# Side-chain changes in a minibinder against a CENP-V/GFA domain protein

The target was a CENP-V/GFA domain-containing protein from Pleosporales, or possibly one domain of it. Its binding site consisted of strands bearing hydrophobic side chains, bordered by polar and charged residues.

Target sequence: MTEGRCNCGGIKVSIPALPEKSIICYCSNCRRAGSSMGSIIYSPDKSEVTINDPDGNLKSYKDSDTKSGNTITRQFCSNCGCPIVSLVGSKLFLKGGLFEQIPIPGHKSFAEEEPSWMSILEPDDKKI

Starting binder, 78 residues: GLVARARRMARRAKRGDNEEIFRQSEELVEESEGLKRRIEALRQTAPGSPAANAEIARLQKQLREVREATVELNIHLQ

The two are predicted to dock like this:
Amino acid sequence: MTEGRCNCGGIKVSIPALPEKSIICYCSNCRRAGSSMGSIIYSPDKSEVTINDPDGNLKSYKDSDTKSGNTITRQFCSNCGCPIVSLVGSKLFLKGGLFEQIPIPGHKSFAEEEPSWMSILEPDDKKI
Amino acid sequence: GLVARARRMARRAKRGDNEEIFRQSEELVEESEGLKRRIEALRQTAPGSPAANAEIARLQKQLREVREATVELNIHLQ
């Protein structure tokens, strides 16, 4: 098991293991949610995700203005503001920044929105 | 492979018409669960066997491929 948390620590999220590679999504929703060029996220099976919220800080925003056209429920900590997960149908996208380690992105979503001034480097891109 | 196939299918889906992507993603989840059960069965029934270890390694490779393909479908839903 590995555990992540929001800034205040009031919400903790557990999954069996970090994925070998994360997802980086560059769409405008993920830019706003990550306050950055996008968001690092994971796509675990929803049944493997445990959210521990003893103080009831997890709140939801129903977002109907998305690039996919799907309505997405965005959940966040009401005490510290950290985004936690996004829900769309049976699928869950977990915010990778909640965890101490962040696997290198191996999946790009909305790659055409990647800023021209950045690139993702492979850890040992000279190894064959 | 599975990842390339997932990418091709996602490209054919129109914005807002994700039912096929959801269906395919759920099938891959079921496939990964089947692979995990087969690996566990081999670990329980033939622990340490060279033949079982070789088959576990093969199944683990398939499981990684199925998981990667699942992610490639799912990223089109957000």
């Amino acid at each position: 098991m590995t555990e992540g948390r929001c800034n205040c620590g009031g919400i903790k999220v557990s999954i069996p293991a970090l994925p070998e590679k994360s997802i980086i999504c560059y769409c405008s929703n993920c830019r706003r949610a990550g306050s950055s060029m996008g968001s690092i996220i994971y796509s675990p099976d929803k049944s493997e995700v445990t959210i521990n919220d003893p103080d009831g800080n997890l709140k939801s925003y129903k977002d109907s203005d998305t690039k996919s056209g799907n309505t997405i429920t965005r959940q966040f900590c009401s005490n510290c503001g950290c985004p936690i997960v996004s829900l769309v149908g049976s699928k869950l996208f977990l915010k990778g920044g909640l965890f101490e380690q962040i696997p290198i992105p191996g999946h790009k979503s909305f790659a055409e929105e990647e800023p021209s001034w950045m690139s993702i480097l492979e850890p040992d891109d000279k190894k064959i | 492979g599975l990842v390339a196939r997932a990418r091709r299918m996602a490209r054919r889906a129109k914005r807002g018409d994700n039912e096929e992507i959801f269906r395919q993603s759920e099938e891959l989840v079921e496939e990964s669960e089947g692979l995990k059960r087969r690996i566990e069965a081999l670990r329980q029934t033939a622990p340490g066997s060279p033949a079982a270890n070789a088959e576990i390694a093969r199944l683990q490779k398939q499981l990684r491929e199925v998981r990667e393909a699942t992610v490639e479908l799912n990223i089109h839903l957000q």

The binder met the site with helices 2 and 3 and its last residue. Each design was made from the parent sequence, the best so far, and only improvements were carried forward. All structures and binding effects described here were computed, not measured.

## E68H

E68H left predicted affinity about the same. On helix 3, the glutamate had hydrogen-bonded to target H107, whereas histidine rested against it, apparently an even trade.

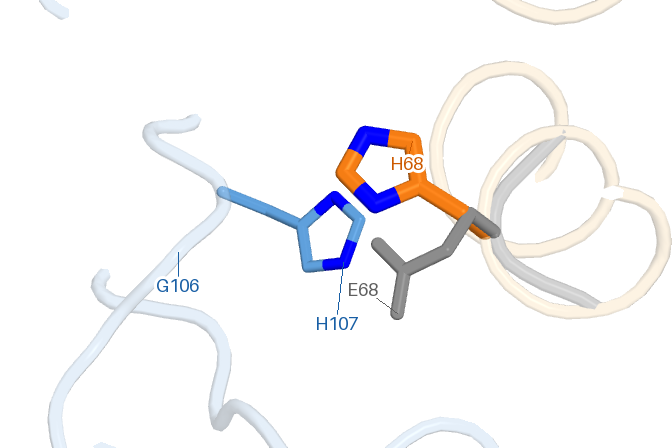
E68H near target G106 and H107, with the old side chain gray, the new one orange and target residues blue. Only one of the repeated predictions is pictured each time, with dashes for its possible hydrogen bonds; the text counts only contacts that most of the models share.

## I75K

With I75K, predicted affinity decreased sharply. The helix 3 isoleucine had packed against target I23 and made a backbone hydrogen bond to target S109. The variant could not be placed reliably, but burying a charge beside I23 was a plausible cost.

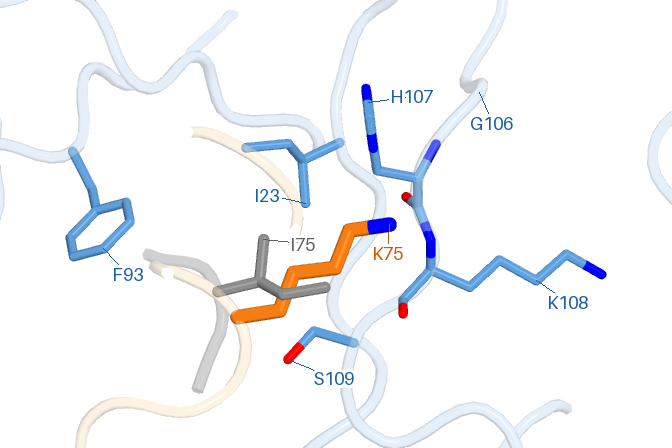
I75K, overlaid on the parent's pose, near target I23, F93 and S109.

## E33H

E33H increased predicted affinity and entered the parent sequence. The helix 2 glutamate had sat near two other acids, target D45 and E48. Histidine hydrogen-bonded to D45, probably replacing repulsion with attraction.

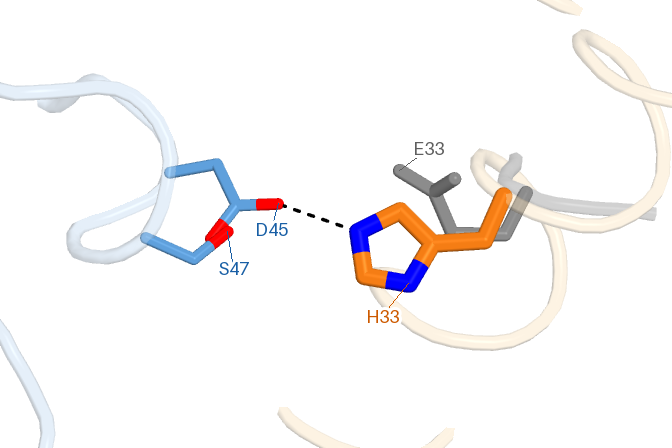
E33H beside target D45 and S47.

## R64H and V71L

The design with R64H and V71L, both on helix 3, was expected to be a weaker binder. Histidine hydrogen-bonded to target E20, which arginine had only grazed. Leucine still touched target H107 but exchanged I23 for polar S43. Lost hydrophobic packing may have outweighed the new bond, though neither mutation was tested alone.

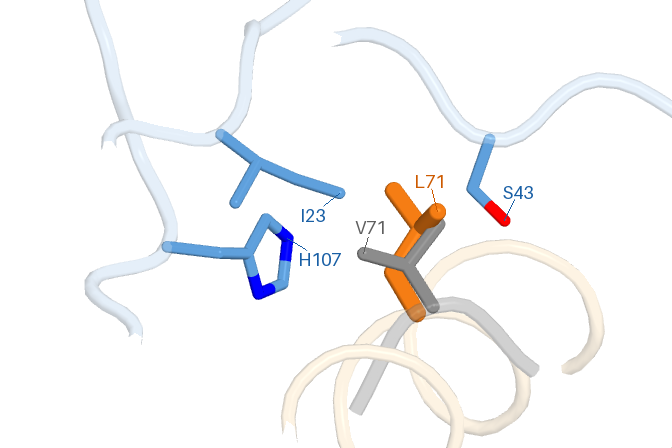
V71L among target I23, S43 and H107.

## E26R and K36R

Together, E26R and K36R on helix 2 caused a large decrease in predicted affinity. Position 26 lost its hydrogen bond to target S90 and salt bridge to K91, while position 36 lost its salt bridge to target E48. Reversing the charge beside K91 was a likely culprit, but either mutation could have contributed.

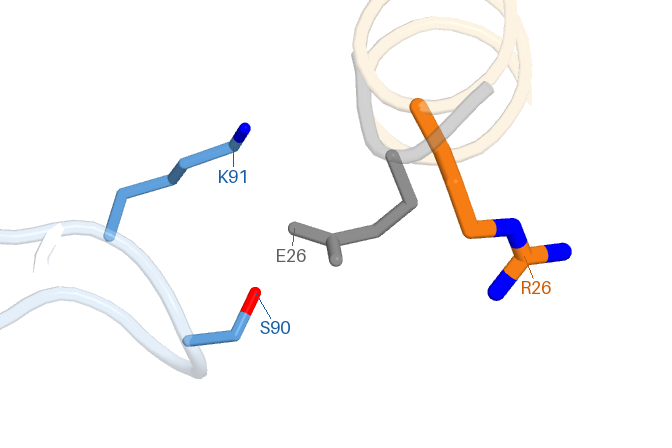
E26R beside target S90 and K91.

## E68D

Predicted affinity held roughly steady with E68D. In this parent, the glutamate only brushed target K21 and H107. The shorter aspartate formed a salt bridge with K21 and packed against H107, yet these contacts brought no clear benefit.

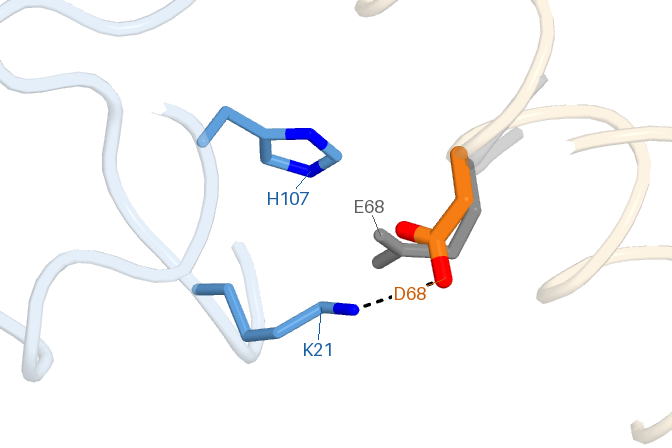
E68D beside target K21 and H107.

## I75Y

I75Y was expected to bind about as well as the parent sequence. Tyrosine retained the contact with target I23 and also reached H107, K108 and S109. Binder V71 and E72 lost contacts with H107, perhaps cancelling what the larger ring added.

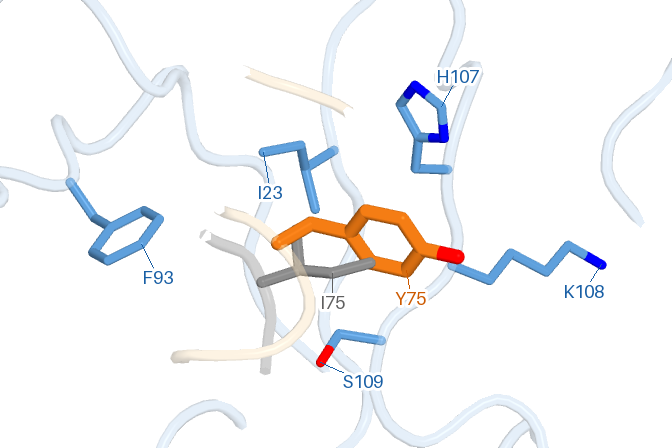
I75Y among target I23, F93, H107, K108 and S109.

## F22V and L77F

Predicted affinity decreased with F22V and L77F. The helix 2 phenylalanine had lain against target V88, G89 and K91, but the smaller valine made no lasting contact, and nearby binder N18 and E26 lost polar interactions. Position 77 kept its backbone hydrogen bonds to target S68 and N70, making F22V the likelier, though unproven, cause.

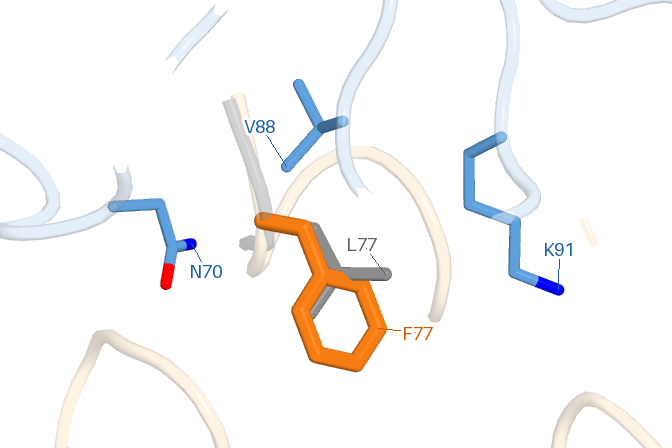
L77F near target N70, V88 and K91.

## E26D and E68D

Combining E26D with E68D increased predicted affinity, and both joined the parent sequence. Binder D26 preserved the bonds to target S90 and K91, while D68 gained a salt bridge to target K21 and a hydrogen bond to H107. Since E68D alone had been neutral, the gain probably came from E26D or the pairing. Shorter acids may have sacrificed less flexibility on binding.

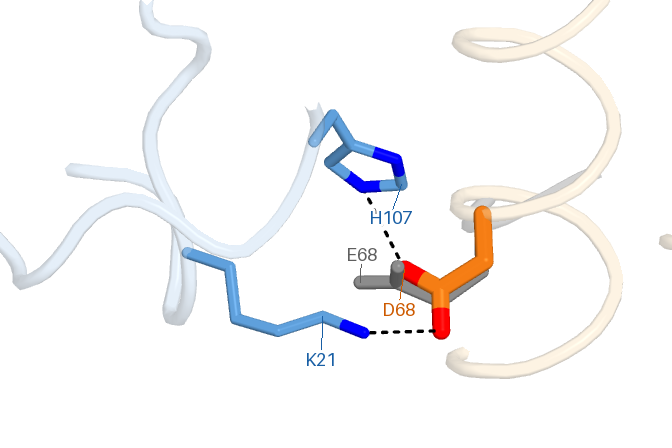
E68D, here paired with E26D, beside target K21 and H107.

## I75N

The I75N design was expected to be a much weaker binder. Asparagine still contacted target S109 but lost isoleucine's packing against I23, suggesting that even an uncharged polar group suited this hydrophobic spot poorly.

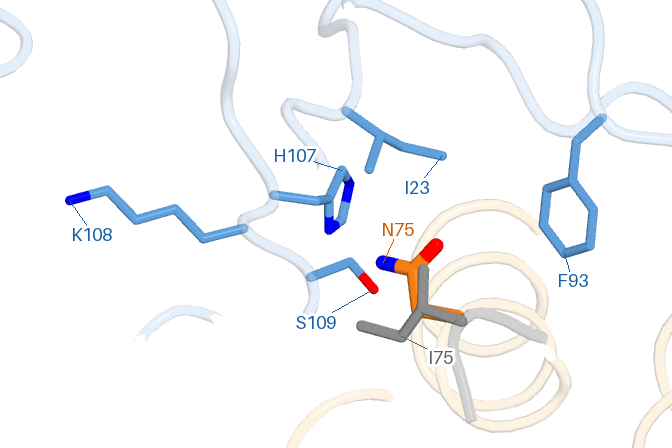
I75N near target I23, F93 and S109.

## D68E and N74S

D68E with N74S decreased predicted affinity. Glutamate gave up the salt bridge to target K21 and the hydrogen bond to H107. On helix 3, asparagine had hydrogen-bonded to target S43 and packed against K91 and F93, all of which the shorter serine scarcely reached. Either loss could have mattered.

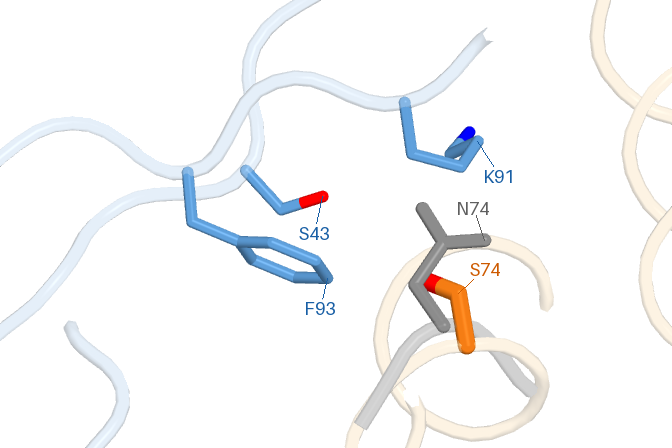
N74S near target S43, K91 and F93.

## I75E

A decrease in predicted affinity followed I75E. Glutamate made a backbone hydrogen bond to target S109 but, like asparagine, lost the packing against I23. The contacts did not clearly explain why it cost less than asparagine.

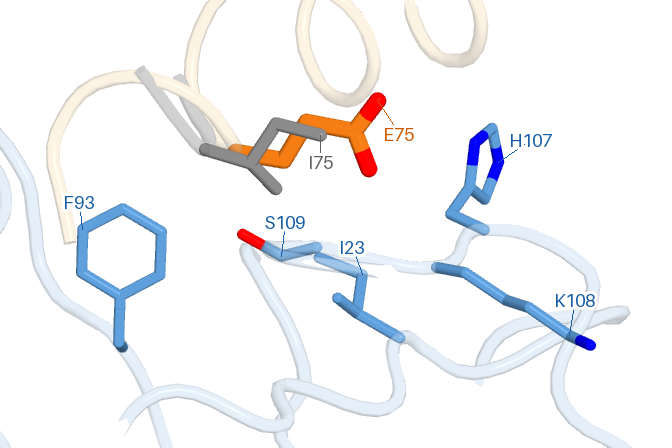
I75E near target I23, H107 and S109.

## R15T and N74I

R15T and N74I together were expected to give a weaker binder. Threonine, on helix 2, lost arginine's contact with target S68. Isoleucine still packed against target K91 and F93 but could not hydrogen-bond to S43. That bond may have mattered, although its effect was not isolated.

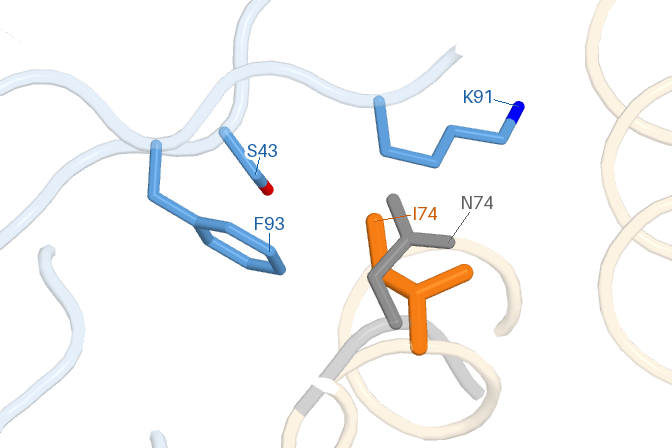
N74I near target S43, K91 and F93.

## R15P

Predicted affinity increased with R15P, which was carried forward. Arginine had packed against target S68, whereas proline only skimmed it, so the contacts did not explain the gain. Proline's rigid ring may have favored a useful backbone shape.

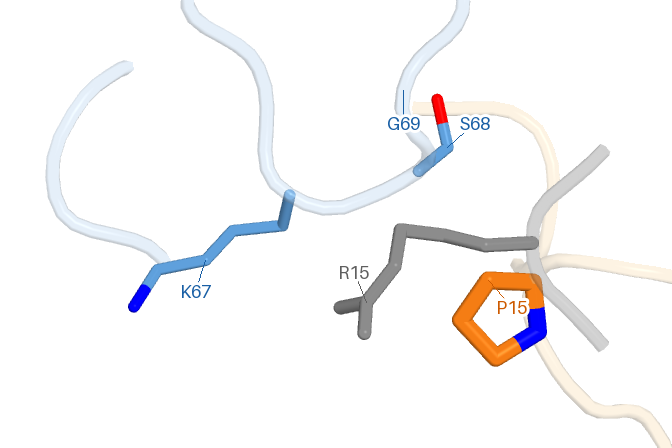
R15P beside target K67, S68 and G69.

## H76R and Q78M

H76R with Q78M made little difference to predicted affinity. Position 76 hardly met the target with either side chain. At the binder's end, methionine added packing against target C25 and I41 but lost glutamine's hydrogen bond to S109, possibly a balanced exchange. The backbone bonds to target S68 remained.

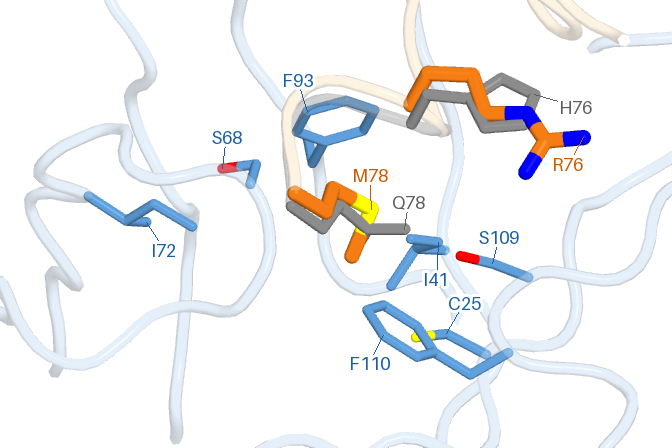
Q78M and H76R near target C25, I41, S68, F93 and S109.

## P15G and N74S

With P15G and N74S, predicted affinity decreased greatly. Glycine lost proline's faint contact with target S68. Serine kept the packing against target F93 but lost S43 and K91, and binder D26 lost its salt bridge to K91. Glycine's flexibility may have compounded these losses by loosening helix 2.

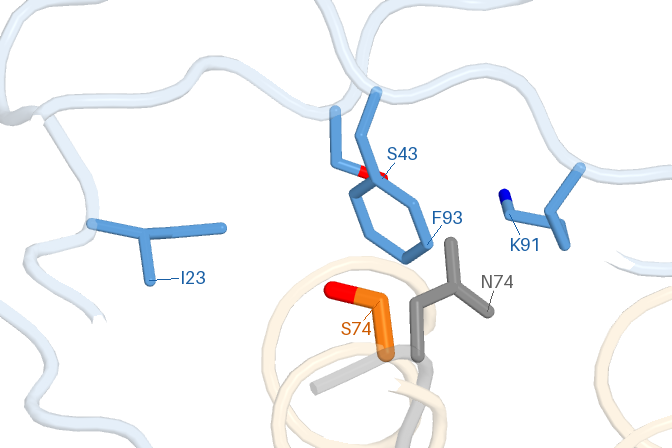
N74S among target I23, S43, K91 and F93.

## The final design and what the target favored

The best design carried R15P, E26D, E33H and E68D, and was expected to be a far stronger binder than the starting sequence.

Final sequence: GLVARARRMARRAKPGDNEEIFRQSDELVEESHGLKRRIEALRQTAPGSPAANAEIARLQKQLREVRDATVELNIHLQ

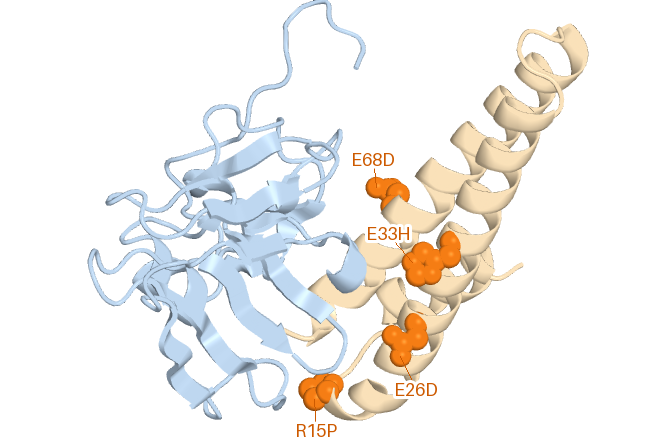
The final complex, with the target pale blue, the binder pale orange and the mutated side chains as orange spheres.

Over the target's strands, the predictions favored hydrophobic binder side chains: phenylalanine at 22 against V88 and K91, valine at 71 against I23, and isoleucine or tyrosine at 75, also against I23. Position 75 gave the clearest warning, since lysine, asparagine and glutamate each decreased predicted affinity. Asparagine appeared to suit binder position 74 by combining packing with a hydrogen bond to target S43. The evidence for positions 22, 71 and 74 came only from paired mutations.

Around that core, the predictions favored complementing the target's charges: aspartate at binder 26 facing K91, histidine instead of an acid at 33 near D45, and probably lysine at 36 facing E48. Aspartate at 68 reached target K21, though that position was tolerant, and proline was preferred at 15. Binder residues 77 and 78 held the target loop around S68 through their backbones with each side chain tried. Overall, the predictions argued against placing like charges together or giving up core packing, and extra contacts alone did not ensure a gain.